The starting design is a 94-residue helical minibinder against a bacterial sorbitol dehydrogenase.

Target: MSERLTSFIALSSALTGFNAMQLHATDLAETYLSLLDQIVPIDIVNDLIDGFKELPANRDGEPLPAILRDPQLGPIARNVIMLWYCGTWQQLPAGWRTAFGASPLDKTHLVSGAAYQAGLQWLAAGAHPPGAKQQGFGAWALAPAGG

Starting design: DDDDDDDDDDSSAKKYLRNIAAALEELAKKTKNPKLAEKLRKLAKALKNYIKKGGGDDDSRALAKILSDVLAAALETDDDDAIEFIIRLMRRRQ

Predicted complex (target, then binder):
């Protein structure tokens, strides 16, 4: 069961340049894989994951350009990158949607506030997401009944 | 990840970011989408301004927003070479 998730994390690590432990620590891998399964036909999601797993050990020989250039897999792989870096799904290109099927869920949107705050863009830039600093100062809670 | 043999550490980081800015300008010349071209040029200019002030009061959040805006804009087009190039630039930041 977790082998498919492990393979998705390995693909994501190759696509983003962050190691598997960094990606796992976000707690978003299941969310993103589930989103892919909801938006993209599952056979195509499996083809992306399995296509990556079958690349040779010499992945330094550029397995990513082949995936990124594939007319079916490429647009999905690019969205995996957007999910991890920004927490957003971008609607798939019109040609893709015509050729392989349009899901009603395939609309550009932010996955969640948690996904945005966990975005790799902040780590890559050495920054913090805005909400992370403004929340949690936490004056919330002192609603005493007596006062 | 040792940069002791790199006596221009700040210069190396600025050189890396200059390469990104130059690449954005080249993509702006190649893209057929005039709104994307303008956005890429503005992002290149913003990045050059960041480089001039790097190490001072610069905000790394501005850089992250520039990179995320470039990635989002590239996905609006069918320019696979531009998308791959931007992804490679972002990976090398680390």
């Amino acid at each position: 069961m977790s082998e498919r998730l492990t393979s998705f994390i390995a693909l994501s690590s190759a696509l983003t340049g962050f190691n598997a432990m960094q990606l796992h620590a976000t707690d978003l891998a299941e969310t993103y894989l589930s989103l892919l399964d909801q938006i993209v036909p599952i056979d195509i999601v499996n083809d992306l994951i399995d296509g990556f797993k079958e690349l040779p050990a010499n992945r330094d020989g550029e397995p990513l350009p082949a995936i990124l250039r594939d007319p079916q897999l490429g647009p999905i792989a690019r969205n995996v990158i957007m999910l991890w870096y920004c927490g957003t799904w971008q609607q798939l290109p019109a040609g893709w949607r015509t050729a392989f099927g349009a899901s009603p869920l395939d609309k550009t949107h932010l996955v969640s506030g948690a996904a945005y705050q966990a975005g790799l863009q902040w780590l890559a830039a050495g920054a913090h997401p805005p909400g992370a600093k403004q929340q949690g100062f936490g004056a919330w809670a002192l609603a005493p009944a007596g006062g | 990840d040792d940069d002791d043999d790199d006596d221009d550490d700040d210069s190396s980081a600025k050189k890396y970011l200059r390469n990104i800015a130059a690449a954005l300008e080249e993509l702006a010349k190649k893209t057929k989408n005039p709104k994307l071209a303008e956005k890429l040029r503005k992002l290149a200019k913003a990045l050059k301004n960041y480089i001039k002030k790097g190490g001072g009061d610069d905000d790394s959040r501005a850089l992250a927003k520039i990179l995320s805006d470039v990635l989002a804009a590239a996905l609006e087009t069918d320019d696979d070479d531009a998308i791959e190039f931007i992804i490679r630039l972002m990976r090398r930041r680390q």

All structures and binding outcomes here are computed predictions, not measurements. Target residues are always identified as such; all others are the binder's.

Helices 3 and 4 face the target. Leu71, Leu75, Ile87 and Met90 cover a hydrophobic patch formed by target Ile81, Met82 and Tyr85, beside which Asp80 makes a salt bridge with target Arg78. Earlier in helix 3, Ser68 hydrogen-bonds to target Gln121 and Arg61 rests against target Pro130.

## Variant 1: Leu71

The mutation is methionine in place of Leu71. Verdict: a predicted loss. Leucine sits against target Met82 and Tyr85, whereas the methionine variant cannot be placed reliably. A branched, less flexible side chain may suit this patch better.

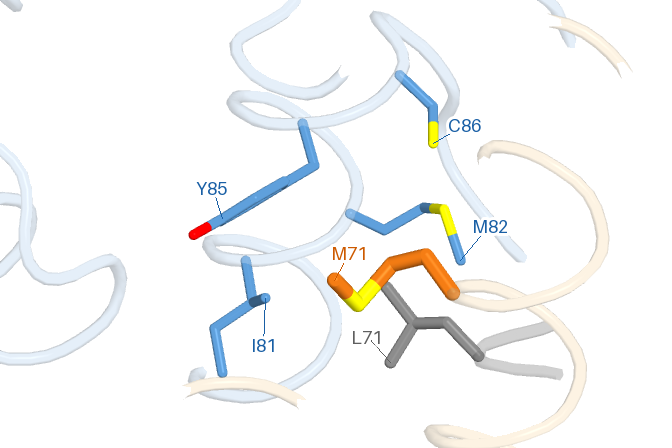
Methionine (orange) in place of Leu71 (gray), with target Ile81, Met82, Tyr85 and Cys86 (blue). Each close-up shows one of several predicted models, with close polar atoms joined by dashes; the text goes by what most predictions agree on, which may be fewer bonds.

## Variant 2: Arg61 and Leu71

Consequence of leucine in place of Arg61 and phenylalanine in place of Leu71: predicted binding is preserved, and the starting design stays. Leu61 still meets target Pro130, and the ring adds target Ile81 to position 71's contacts. However, the binder shifts, losing the Asp80 salt bridge and some packing by Leu75 and Met90, which may offset any benefit.

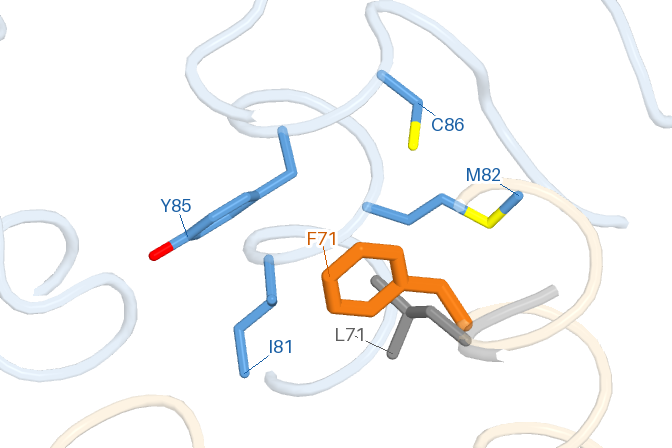
Phenylalanine in place of Leu71, with target Ile81, Met82, Tyr85 and Cys86.

## Variant 3: Asp80

Carrying histidine in place of Asp80, the binder is predicted to be about as strong as before, and the mutation is not kept. The salt bridge gives way to glancing contact with target Arg69 and Arg78, while Arg92 reaches target Pro144 in a shifted pose. The bridge appears either dispensable or compensated.

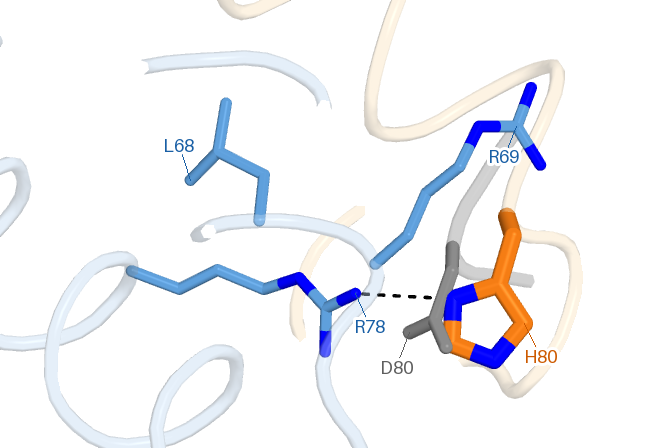
Histidine in place of Asp80, with target Leu68, Arg69 and Arg78.

## Variant 4: Arg61 and Met90

With glutamine in place of Arg61 and arginine in place of Met90, the complex is expected to be about as tight as before, so neither is adopted. Gln61 stays against target Pro130 and adds a hydrogen bond to target Tyr116. Position 90 moves from target Tyr85 to target Phe18 as the pose shifts. These changes may cancel.

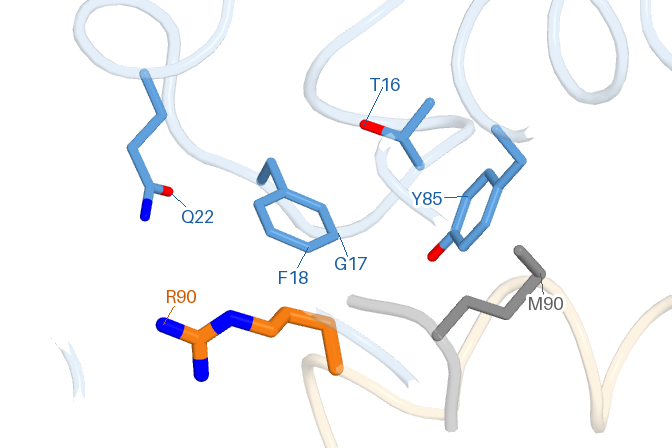
Arginine in place of Met90, old binder overlaid on the new pose, with target Phe18 and Tyr85.

## Variant 5: Asp57 and Asp80

Relative to the starting design, the variant with glutamine in place of Asp57 and glutamate in place of Asp80 is predicted to bind better. It becomes the working design.

Asp57 has no stable partner, but Gln57 hydrogen-bonds to the backbone of target Gly126 and His128 and lies against target Ala127. Its amide can donate hydrogen bonds, which a carboxylate cannot. The longer Glu80 pairs with target Arg69 instead of target Arg78. The binder also resettles, bringing Leu17 and Tyr50 onto target Trp140 and Tyr16 onto target Pro144. Either mutation could be responsible.

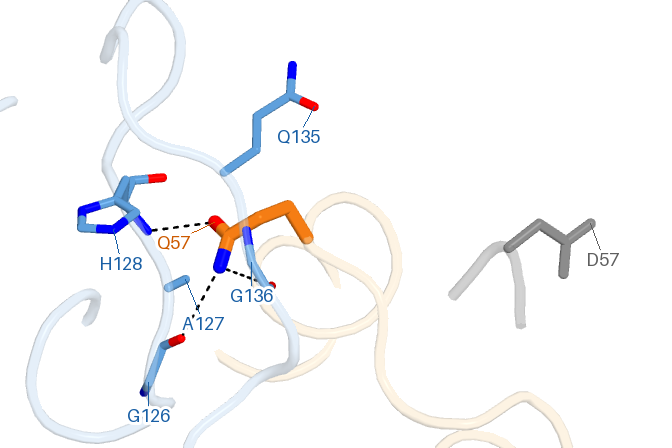
Glutamine in place of Asp57, old binder overlaid on the new pose, with target Gly126, Ala127 and His128.

## Variant 6: Ile87

The mutation is leucine in place of Ile87. Verdict: a predicted gain, carried forward. In the working design isoleucine contacts target Leu64; leucine meets target Ile81 instead. Branching farther from the backbone may fit the patch better and favor the helix, although Tyr16, Leu67 and Leu89 lose contacts.

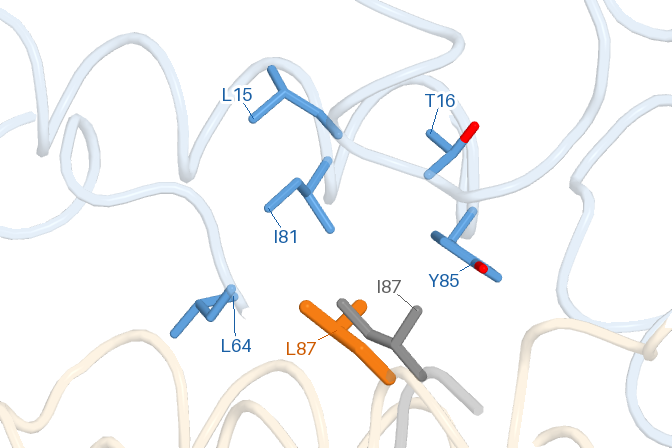
Leucine in place of Ile87, with target Leu64, Ile81 and Tyr85.

## Variant 7: Gln57 and Arg91

Consequence of leucine in place of Gln57 and lysine in place of Arg91: greatly weakened predicted binding. Leucine cannot make glutamine's hydrogen bonds to the target backbone. Lys91 keeps contact with target Gly17, adds a hydrogen bond to its backbone and reaches target Phe18, but the shifted pose brings Glu84 near target Glu62. Lost hydrogen bonds and charge repulsion may both contribute.

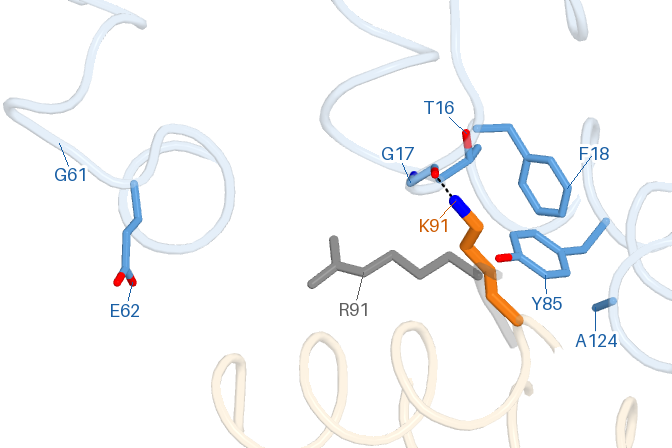
Lysine in place of Arg91, with target Gly17, Phe18 and Glu62.

## Variant 8: Ser68 and Glu76

Carrying glycine in place of Ser68 and glutamine in place of Glu76, the binder is predicted to be stronger, and both mutations join the working design. Serine's hydrogen bond to target Gln121 disappears, but the Ala64 backbone takes up that partner and Leu89 regains target Trp140. Gln76 grazes target Arg78 and Gln90, where glutamate has no lasting contact. Glycine may let the helix settle closer, though its effect is not isolated.

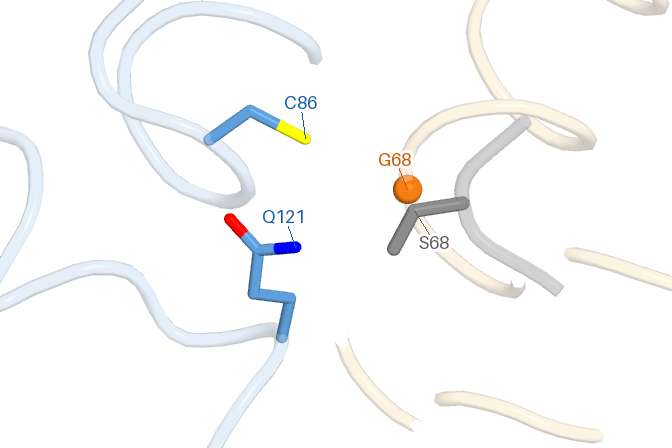
Glycine in place of Ser68, with target Cys86 and Gln121.

## Variant 9: Tyr50

The complex with leucine in place of Tyr50 is expected to be no tighter or looser, so tyrosine stays. Its contact with target Phe137 is lost in the variant, and the binder shifts, with Leu63 trading target Trp140 for target Ala125. The aromatic ring seems inessential.

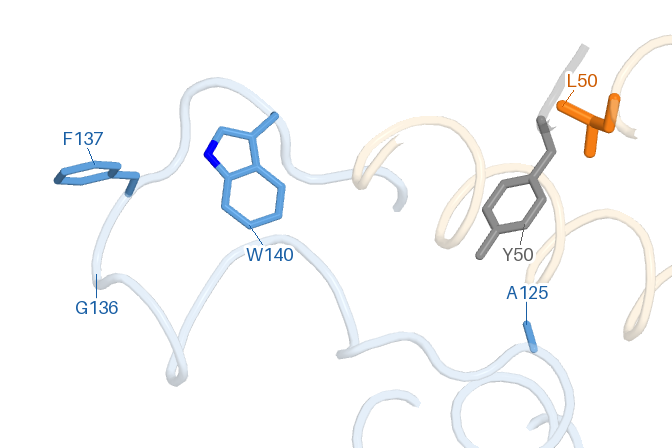
Leucine in place of Tyr50, with target Ala125, Phe137 and Trp140.

## Variant 10: Leu75 and Arg91

Relative to the working design, the variant with glutamate in place of Leu75 and lysine in place of Arg91 is predicted to bind far worse. Leu75 nestles among target Arg78, Ile81 and Met82, and Arg91 lies against target Gly17; the variant has no dependable pose to compare. Burying a charge in the hydrophobic patch is plausibly costly, but Lys91, shared with variant 7, may also hurt.

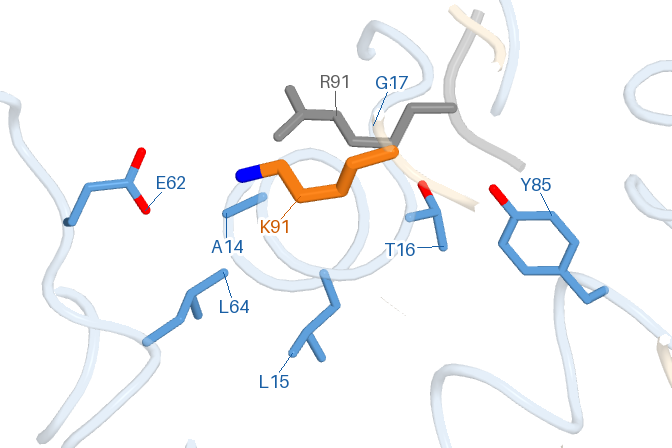
Lysine in place of Arg91, with target Leu15, Thr16, Gly17 and Glu62.

## Variant 11: Leu71 and Gln94

The mutations are tryptophan in place of Leu71 and leucine in place of Gln94. Verdict: a predicted loss. Tryptophan retains target Ile81 and Tyr85 but gives up target Met82, and Glu80 loses its salt bridge. Position 94, previously free, only brushes target Ala124. The bulky indole may push the binder out of position.

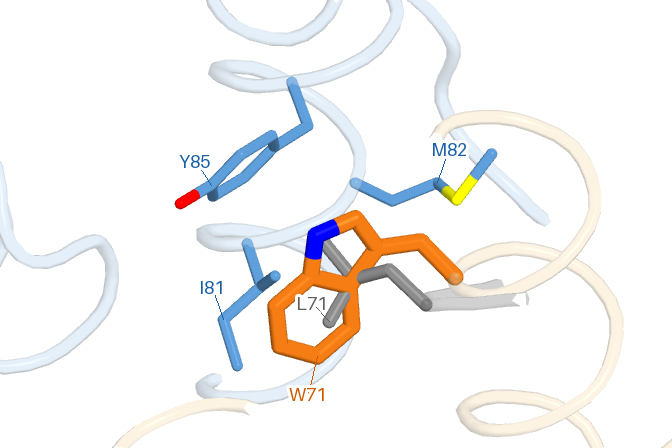
Tryptophan in place of Leu71, with target Ile81, Met82 and Tyr85.

## Variant 12: Gly55 and Gln76

Consequence of valine in place of Gly55 and histidine in place of Gln76: weakened predicted binding. Valine loses glycine's faint contact with the target loop from Gln135 to Phe137. His76 leans more fully on target Gln90, but Glu80 leaves target Leu64 and Arg92 leaves target Phe18. The binder's loop may need glycine's flexibility, though histidine could also cause the shift.

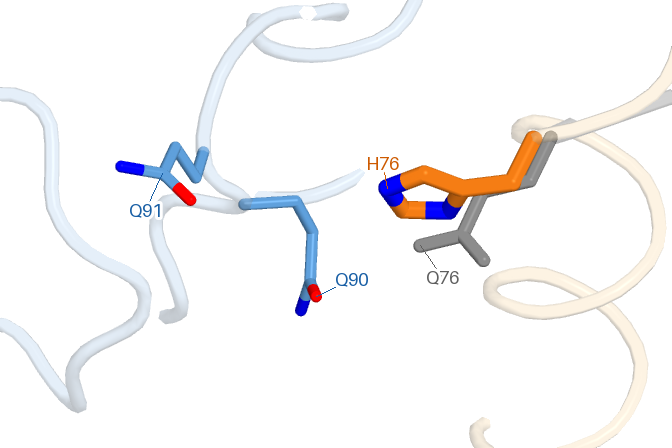
Histidine in place of Gln76, with target Gln90 and Gln91.

## Variant 13: Arg61 and Leu71

Carrying glutamate in place of Arg61 and proline in place of Leu71, the binder is predicted to be much weaker than the working design. Glu61 rests on target Pro130, which arginine now only skims. Pro71 keeps target Met82 but loses target Ile81 and Tyr85, and the Ala64 hydrogen bond goes. Lacking a backbone amide hydrogen, proline may well distort helix 3.

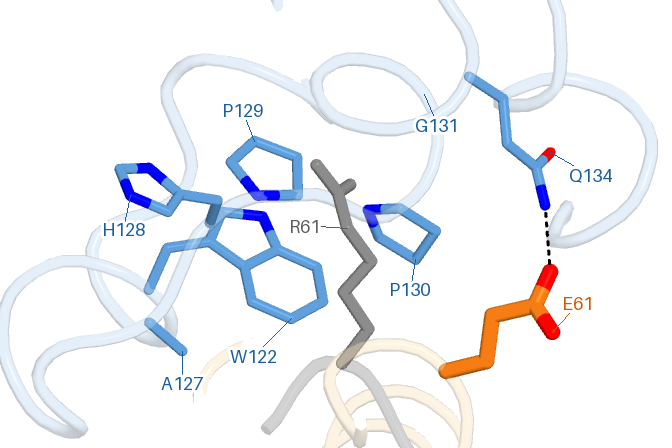
Glutamate in place of Arg61, with target Trp122, His128 and Pro130.

## Variant 14: Gln57 and Gly68

With isoleucine in place of both Gln57 and Gly68, the complex is expected to be far looser. Position 57 loses its now light contact with target Ala127 and His128. Ile68 presses on target Met82, Tyr85 and Cys86, where glycine makes little contact, but the binder shifts and Ala64 loses its hydrogen bond to target Gln121. The added bulk may prop the helix away.

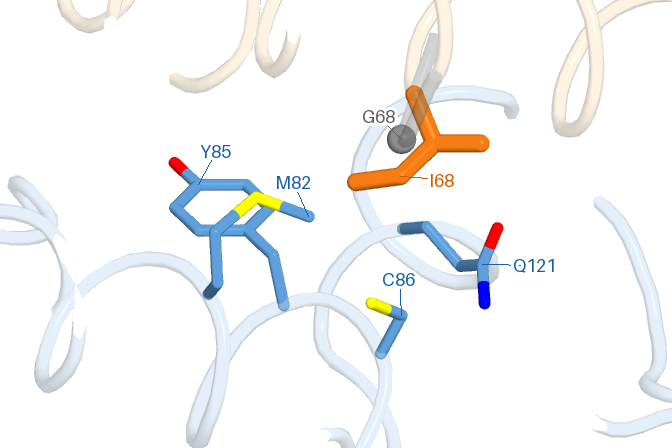
Isoleucine in place of Gly68, with target Met82, Tyr85, Cys86 and Gln121.

## Variant 15: Leu71 and Arg88

Relative to the working design, the variant with alanine in place of Leu71 and serine in place of Arg88 is predicted to bind far worse. Alanine reaches target Met82 but no longer target Ile81 or Tyr85, while serine gives up only a marginal contact with target Gly61. An underfilled patch is the likelier, though unproven, cause.

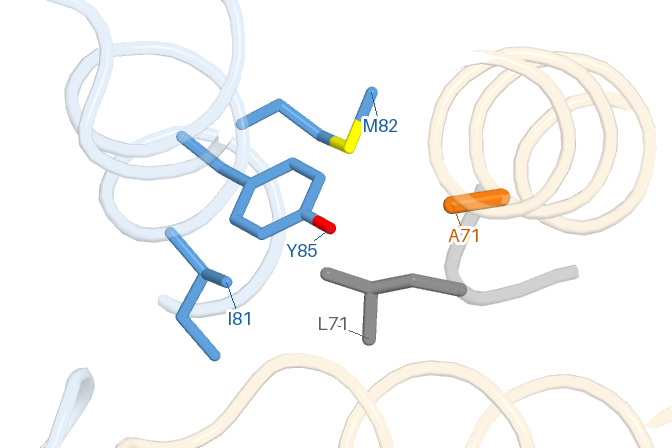
Alanine in place of Leu71, with target Ile81, Met82 and Tyr85.

## What the target wants

The best design is variant 8, predicted to bind far better than the start. It carries Gln57, Gly68, Gln76, Glu80 and Leu87.

Final design: DDDDDDDDDDSSAKKYLRNIAAALEELAKKTKNPKLAEKLRKLAKALKNYIKKGGGQDDSRALAKILGDVLAAALQTDDEDAIEFILRLMRRRQ

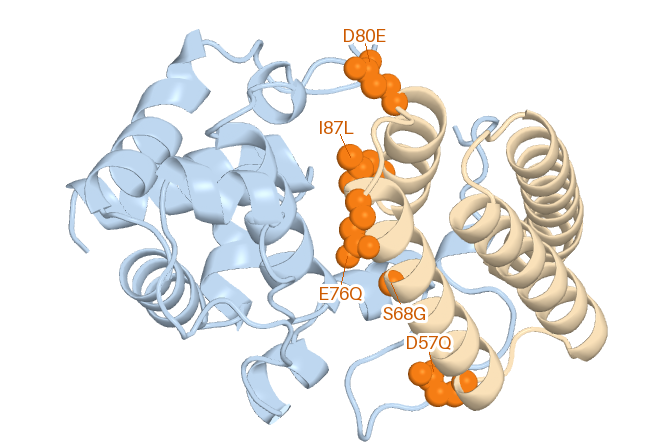
The final complex, target pale blue and binder pale orange, with side chains that differ from the start as orange spheres.

The predictions favor leucines at 71 and 75 against target Ile81, Met82 and Tyr85, and leucine over isoleucine at 87. They favor Gln57 together with Glu80, whose acid pairs with target Arg69, and tiny Gly68 together with neutral Gln76, although neither pair is separated. Around this core, helix 1, Leu63 and Leu89 supply largely nonpolar cover for target Phe137 and Trp140, and Met90 meets target Tyr85.

They disfavor methionine at 71. On the less certain evidence of paired mutations, phenylalanine is tolerated there, while tryptophan, alanine and proline are best avoided. The same evidence argues against an acid at 75, bulk at 68, aliphatic side chains at 57, lysine at 91, and Val55 combined with His76.